The target was the colicin-D immunity protein of Gammaproteobacteria: MSKIKLIELGKDFLNKKITADDFVSNIVLARRELYGVEEPNKDINHCGGELFIIADCYNPEPDRESYELDEAGLRNEVRATLEKFKLL

The starting design was a 94-residue minibinder: MTERARQLRKALYEGLMAKKKVRDNPEISAKKVVKLMEKILERMKKIKPEHADELEKDFGKIMEEVLKYGEGDNEFLVDSMHKVIEVMQHIKRQ

Here is the predicted structure of the unmutated complex.
Amino acid sequence: MSKIKLIELGKDFLNKKITADDFVSNIVLARRELYGVEEPNKDINHCGGELFIIADCYNPEPDRESYELDEAGLRNEVRATLEKFKLL
Amino acid sequence: MTERARQLRKALYEGLMAKKKVRDNPEISAKKVVKLMEKILERMKKIKPEHADELEKDFGKIMEEVLKYGEGDNEFLVDSMHKVIEVMQHIKRQ
């Protein structure tokens, strides 16, 4: 169950089972556990990698740069990414 | 957050945007994709000069494959952009 864990975290966030802070921290932890693990499904591999970057751009503070995401932006980007890869 | 960490976050975001540009332009040439990769490489070398040799090697290998095999194959070009992103993420963790 390699990068599918990243997809599941994205879905849990969209379904409000976890907070934005929990989503971001769990994405970082899952990435560490997945280091060096090959993902043969291209859609899952690409989607998981993009979710990681999207999560890294989360900044709840008012000093956020134009490319950074508040919680609403994070939710929109996670949804759009999962839909793009037909994993939602 | 340190300035270096902020620069790395922005560089990864720009890598994601470059991948999106390649995906959204199915007629993009292999040469233009290499130009996008070269811009990212130069950005990364400035942020982490201590990893410049590794960056040159890994990006160079990907860009060589793009020039040899990528023309007319958008899926290959998108996959190659993803490999560049993976190199960036590896270097960020160092």
């Amino acid at each position: 169950m390699s990068k599918i864990k990243l997809i599941e975290l994205g879905k849990d966030f969209l379904n409000k089972k976890i907070t934005a802070d929990d989503f971001v921290s769990n994405i970082v932890l899952a990435r560490r556990e997945l280091y060096g693990v090959e993902e043969p499904n291209k859609d899952i591999n690409h989607c998981g990698g993009e979710l990681f970057i999207i999560a890294d751009c989360y900044n709840p503070e008012p000093d956020r740069e134009s490319y950074e995401l508040d919680e609403a932006g994070l939710r929109n980007e996670v949804r759009a990414t999962l839909e793009k890869f037909k994993l939602l | 957050m340190t300035e270096r960490a902020r620069q790395l976050r922005k560089a990864l975001y720009e890598g994601l945007m470059a991948k999106k540009k390649v995906r959204d332009n199915p007629e993009i040439s292999a040469k233009k994709v290499v130009k996008l990769m070269e811009k990212i490489l130069e950005r990364m070398k400035k942020i982490k000069p201590e990893h410049a040799d590794e960056l040159e090697k890994d990006f160079g290998k990907i860009m060589e494959e793009v020039l040899k095999y990528g023309e007319g194959d958008n899926e290959f070009l998108v996959d190659s952009m993803h490999k560049v992103i993976e190199v960036m993420q590896h270097i960020k963790r160092q």

The site was largely helical, with target residues Phe52, Ile53, Cys57 and the loop residue Tyr67 offering packing surface among many charged side chains. Binder helix 1 contacted target Glu50, Ile53, Cys57, Tyr67 and Glu68, while helix 4 reached Arg31, His46, Phe52 and Asp56. No binder was made or assayed, and all structures and outcomes were computed.

Glu86Val changed a helix 4 residue that formed a salt bridge with target Lys3. Against the starting baseline, the variant lost on predicted affinity. Valine made no lasting target contact, and binder Lys92 came near the like-charged target Arg31. Loss of the ion pair probably contributed.

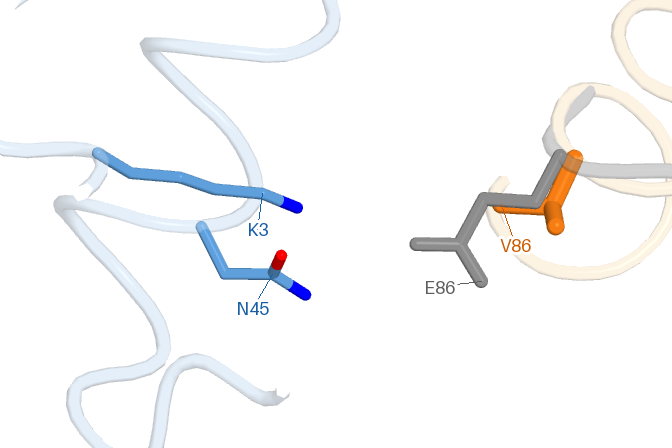
Glu86Val is shown with target Lys3 and Asn45, with the old side chain gray, the new one orange and target residues blue. These views use one predicted model apiece and draw its polar contacts as dashes; the discussion ignores those that don't recur across predictions.

Tyr13Glu, in helix 1, replaced a ring that lay against target Cys57 and Tyr67. The mutation left a far weaker predicted binder. No reliable bound arrangement emerged, suggesting that a carboxylate was a poor substitute for a ring on this patch.

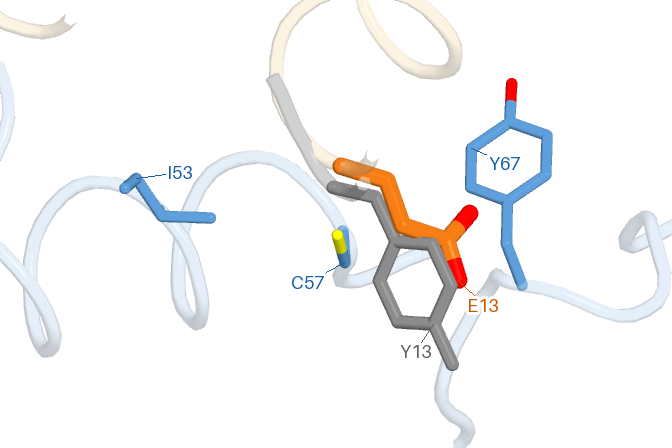
Tyr13Glu is shown with target Ile53, Cys57 and Tyr67.

His82Tyr enlarged a helix 4 side chain that rested on target His46. The variant's computed binding fell far below the baseline. The complex could not be modelled with confidence, possibly because the larger ring did not fit against the target helix.

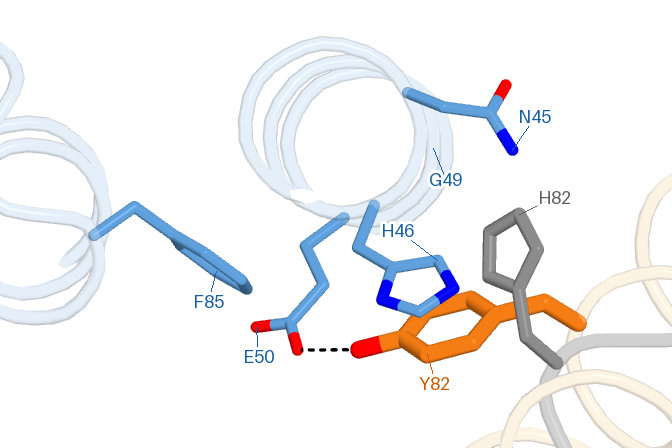
His82Tyr is shown with target Asn45, His46, Gly49, Glu50 and Phe85.

Asp79Glu lengthened a helix 4 residue that hydrogen-bonded to target His46. The design lost to the baseline on predicted affinity. Glutamate kept the bond, and binder His82 gained one to target Asn45, so the contacts did not explain the decline.

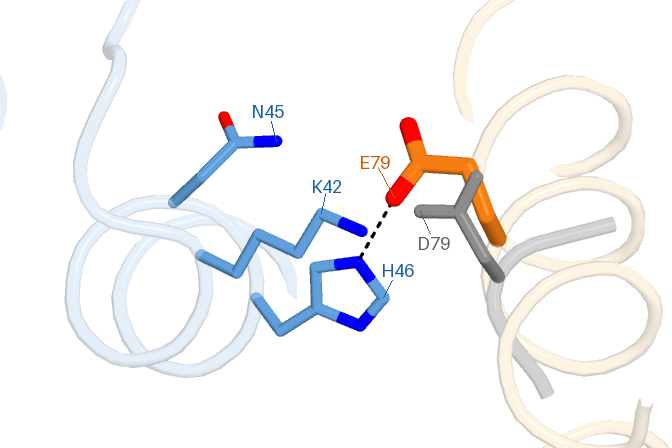
Asp79Glu is shown with target Lys42, Asn45 and His46.

His82Ser exchanged the ring lying on target His46 for a small polar side chain. It left the binder much weaker in the prediction. No dependable binding geometry was found, and serine may have been too short to maintain the packing.

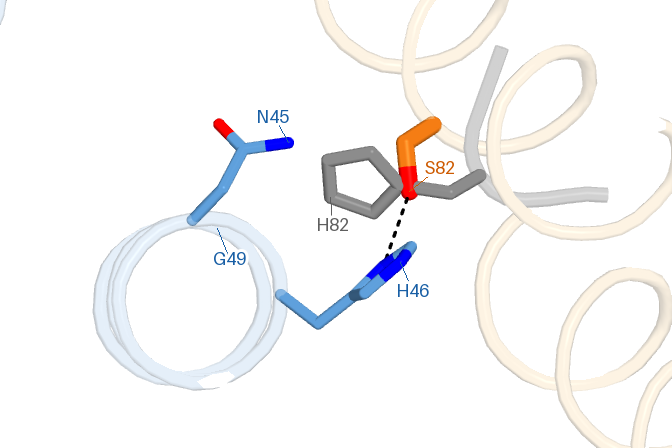
His82Ser is shown with target Asn45, His46 and Gly49.

Lys10Gln neutralized a helix 1 residue that leaned on target Tyr67. Modelled binding underperformed the baseline by a wide margin. Glutamine still touched Tyr67, leaving the loss unexplained by contacts, although a positive charge might have suited this acidic region of the target.

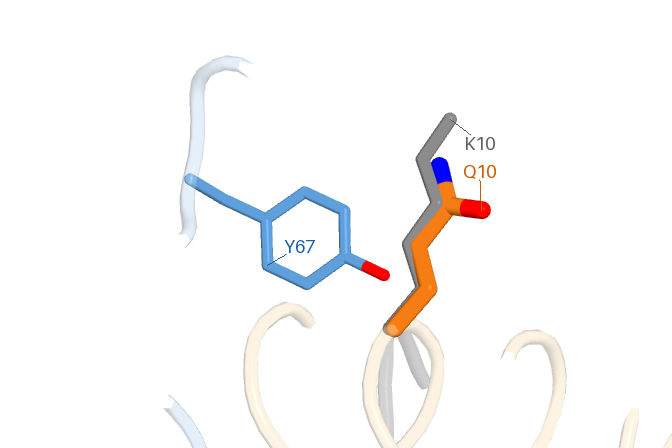
Lys10Gln is shown with target Tyr67.

Tyr13His put a smaller ring in place of the one covering target Cys57 and Tyr67. The variant won on predicted affinity and became the baseline. Histidine retained both contacts, while binder Lys92 approached target Arg31. Taken with Tyr13Glu, this suggested a preference for a ring, though the contacts did not show why histidine surpassed tyrosine.

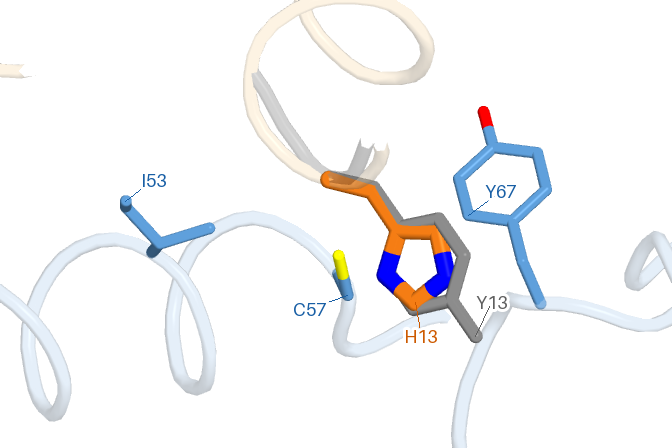
Tyr13His is shown with target Ile53, Cys57 and Tyr67.

Arg9Asp reversed a charge in helix 1. The arginine paired with target Glu68, hydrogen-bonded to the Asp56 backbone and lay against Asp56, Cys57, Tyr67 and Glu68. The mutation left a far weaker predicted binder, which could not be placed reliably on the target. Aspartate probably lacked the reach for those contacts and was repelled by the two acids.

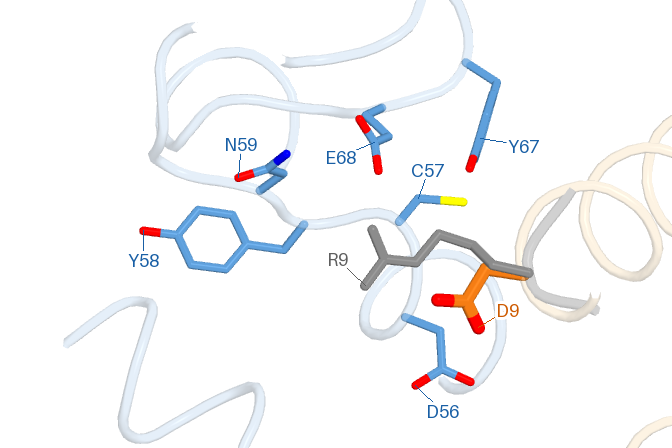
Arg9Asp is shown with target Asp56, Cys57, Tyr58, Asn59, Tyr67 and Glu68.

His82Ser was also applied to the His13 baseline, in which binder His82 touched both Asn45 and His46 of the target. Computed binding greatly underperformed that baseline. The bound arrangement was again uncertain, consistent with a need for more bulk than serine supplied.

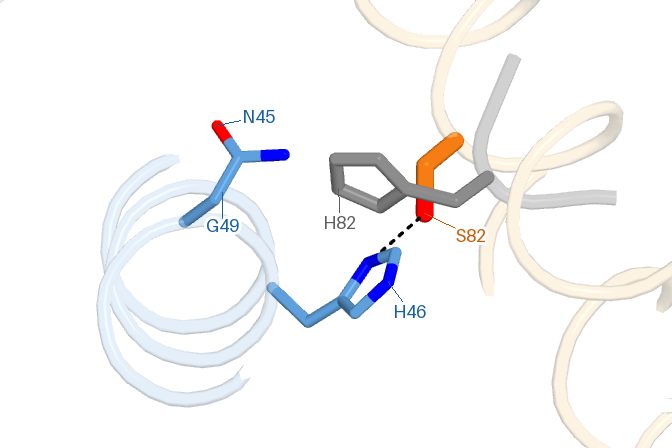
His82Ser is shown with target Asn45, His46 and Gly49.

Arg9Gln substituted a neutral amide for the arginine linking target Glu68 and the Asp56 backbone. Against the baseline, the variant lost heavily on predicted affinity and gave no trustworthy complex. Because glutamine added no negative charge, the losses at this position probably reflected the missing charge and reach of arginine, beyond any repulsion.

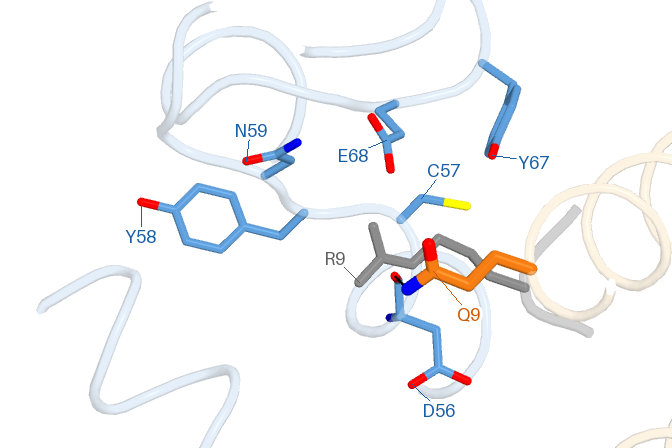
Arg9Gln is shown with target Asp56, Cys57, Tyr58, Asn59, Tyr67 and Glu68.

Leu16Phe enlarged a helix 1 residue seated on target Glu50 and Ile53. It left the binder far weaker in the model. Phenylalanine kept both contacts, but binder Arg9 lost its packing against target Asp56 and Cys57, and binder His13 also parted from Cys57. The bulkier ring may have propped the helix away from the target.

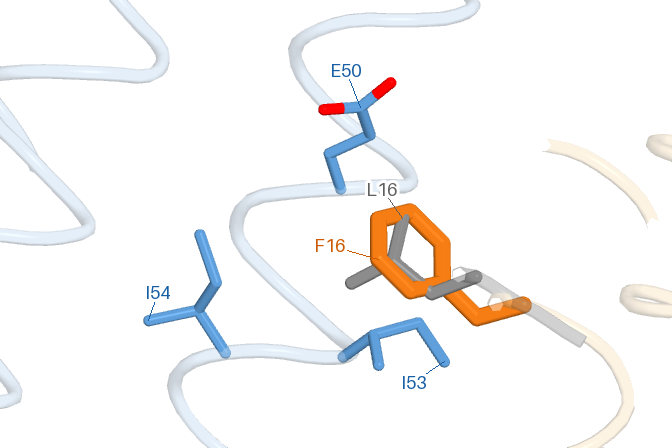
Leu16Phe is shown with target Glu50, Ile53 and Ile54.

Arg23Glu reversed the charge of a helix 1 residue lying against the similarly positive target Lys84. Predicted binding outperformed the baseline, and the mutation was carried forward. Glutamate formed a salt bridge with Lys84, although it sat near target Glu50, and binder Lys20 paired with target Glu77. In helix 4, Glu86 traded target Lys3 for a hydrogen bond to Asn45, while binder Asp79 and His82 lost contacts with target His46 and Asn45, respectively. Relief of the repulsion with Lys84 was a plausible cause of the gain.

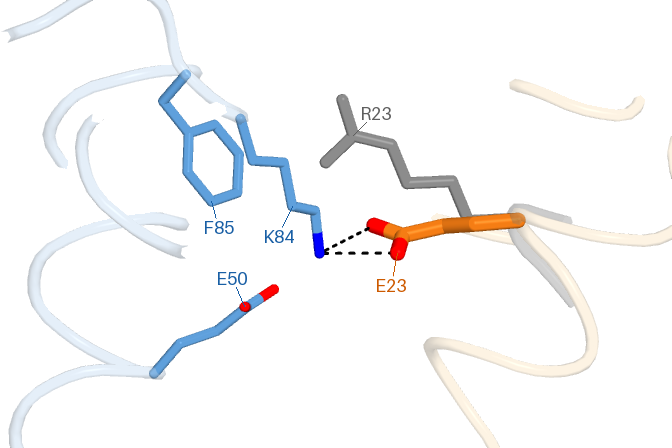
Arg23Glu is shown with target Glu50, Lys84 and Phe85.

Arg93Leu replaced a helix 4 residue that only grazed target Arg32 and Tyr35. The variant won on computed affinity and became the new baseline. Leucine nestled against target Arg31, Arg32 and Phe52, probably covering nonpolar surface while removing a positive charge beside two arginines. Binder Asp79 regained its bond to target His46, and binder His82 both touched target Asn45 and bonded to its backbone. The recently gained contacts of binder Lys20 and Glu86 disappeared.

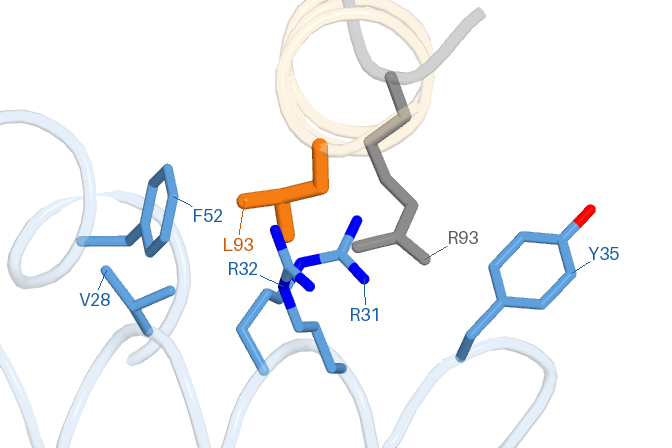
Arg93Leu is shown with target Val28, Arg31, Arg32, Tyr35 and Phe52.

His82Gln altered a residue that now bonded to the target Asn45 backbone and rested on Asn45, His46 and Gly49. It left an about equally good predicted binder, and the baseline was retained. Glutamine touched only His46, while binder Glu86 gained a salt bridge with target Arg31. A medium-sized side chain reaching His46 may have sufficed, although serine and tyrosine had been assessed on earlier baselines.

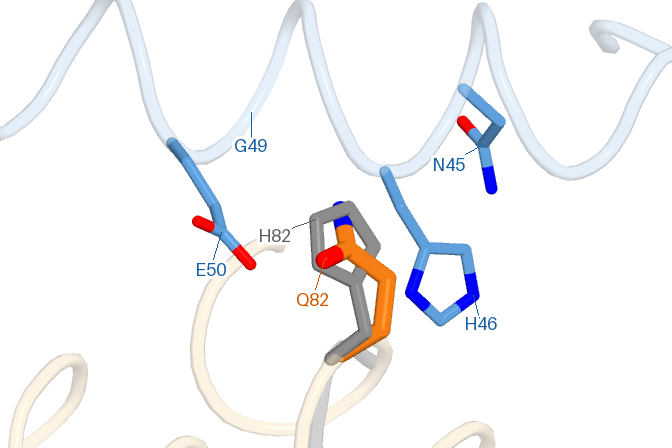
His82Gln is shown with target Asn45, His46, Gly49 and Glu50.

Arg6Met changed a helix 1 residue in marginal contact with target Tyr67. Modelled binding paralleled the baseline, and the mutation was not kept. Methionine likewise only brushed Tyr67, suggesting that this position contributed little.

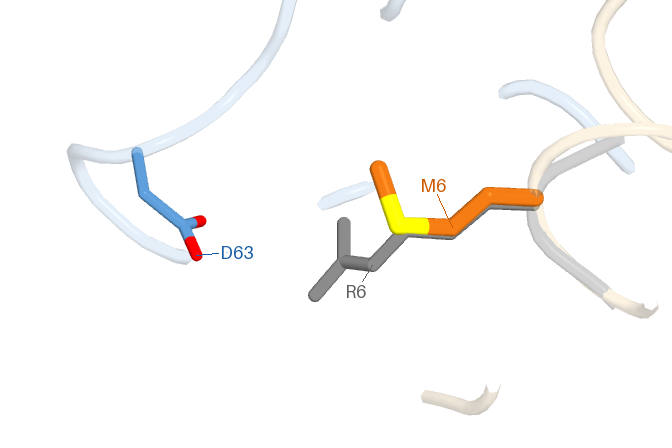
Arg6Met is shown with target Asp63.

Glu75Ser removed a helix 4 carboxylate that paired with target Lys42. The variant roughly tied on predicted affinity, leaving the baseline unchanged. Serine made no persistent target contact, so the salt bridge appeared dispensable, as solvent-exposed ion pairs often are.

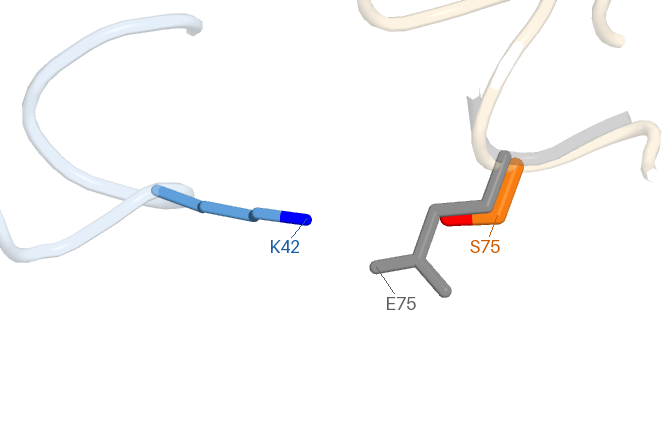
Glu75Ser is shown with target Lys42.

Glu23Ser removed the binder charge that attracted target Lys84 but lay near target Glu50. It left predicted binding about as strong and was not adopted. Serine held no stable target contact, and binder Lys20 came close to Lys84. The tie suggested that Arg23Glu had helped mainly by removing arginine, with little net benefit from the new salt bridge.

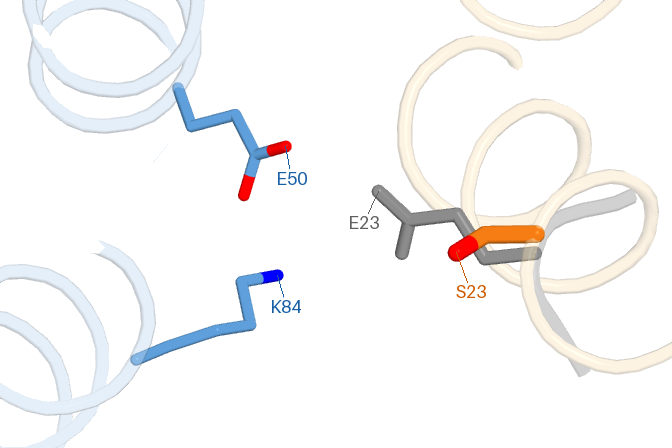
Glu23Ser is shown with target Glu50 and Lys84.

His82Glu placed an acid where histidine contacted target Asn45, His46 and Gly49. Computed binding paralleled the baseline, which stayed in place. Like glutamine, glutamate kept only the His46 contact, implying that size mattered more here than charge or the backbone hydrogen bond.

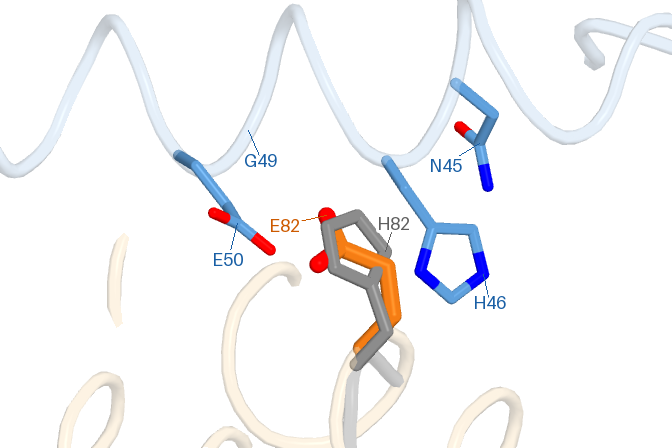
His82Glu is shown with target Asn45, His46, Gly49 and Glu50.

The best design combined Tyr13His, Arg23Glu and Arg93Leu and was predicted to bind far better than the start: MTERARQLRKALHEGLMAKKKVEDNPEISAKKVVKLMEKILERMKKIKPEHADELEKDFGKIMEEVLKYGEGDNEFLVDSMHKVIEVMQHIKLQ

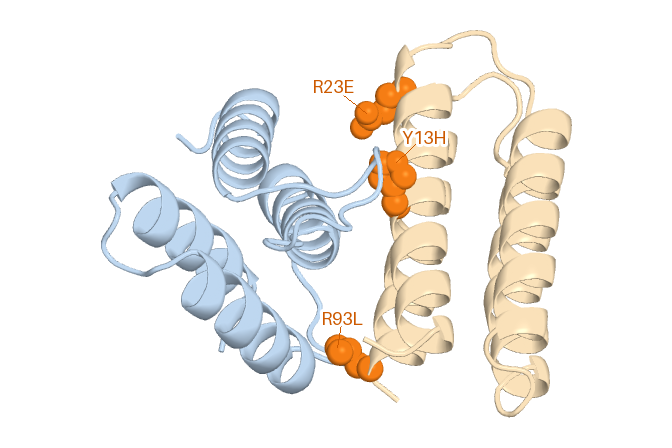
The final complex is shown with the target pale blue, the binder pale orange and the side chains that differ from the start as orange spheres.

Overall, the predictions favored a closely fitted helix 1, with arginine at binder position 9 reaching target Asp56 and Glu68, lysine at 10 on target Tyr67, a ring at 13 (preferably histidine) over target Cys57 and Tyr67, and leucine at 16 against target Glu50 and Ile53. On helix 4, they favored aspartate at 79 and a medium-sized polar residue at 82 beside target His46, glutamate over valine at 86, and leucine at 93 against target Arg31, Arg32 and Phe52. Binder positions 6 and 75 tolerated the substitutions tried, and position 23 accepted glutamate or serine. The predictions disfavored removing the positive side chains at 9 or 10, an acid at 13, added bulk at 16, serine or tyrosine at 82, and arginine at 23 or 93, where the target was itself positive.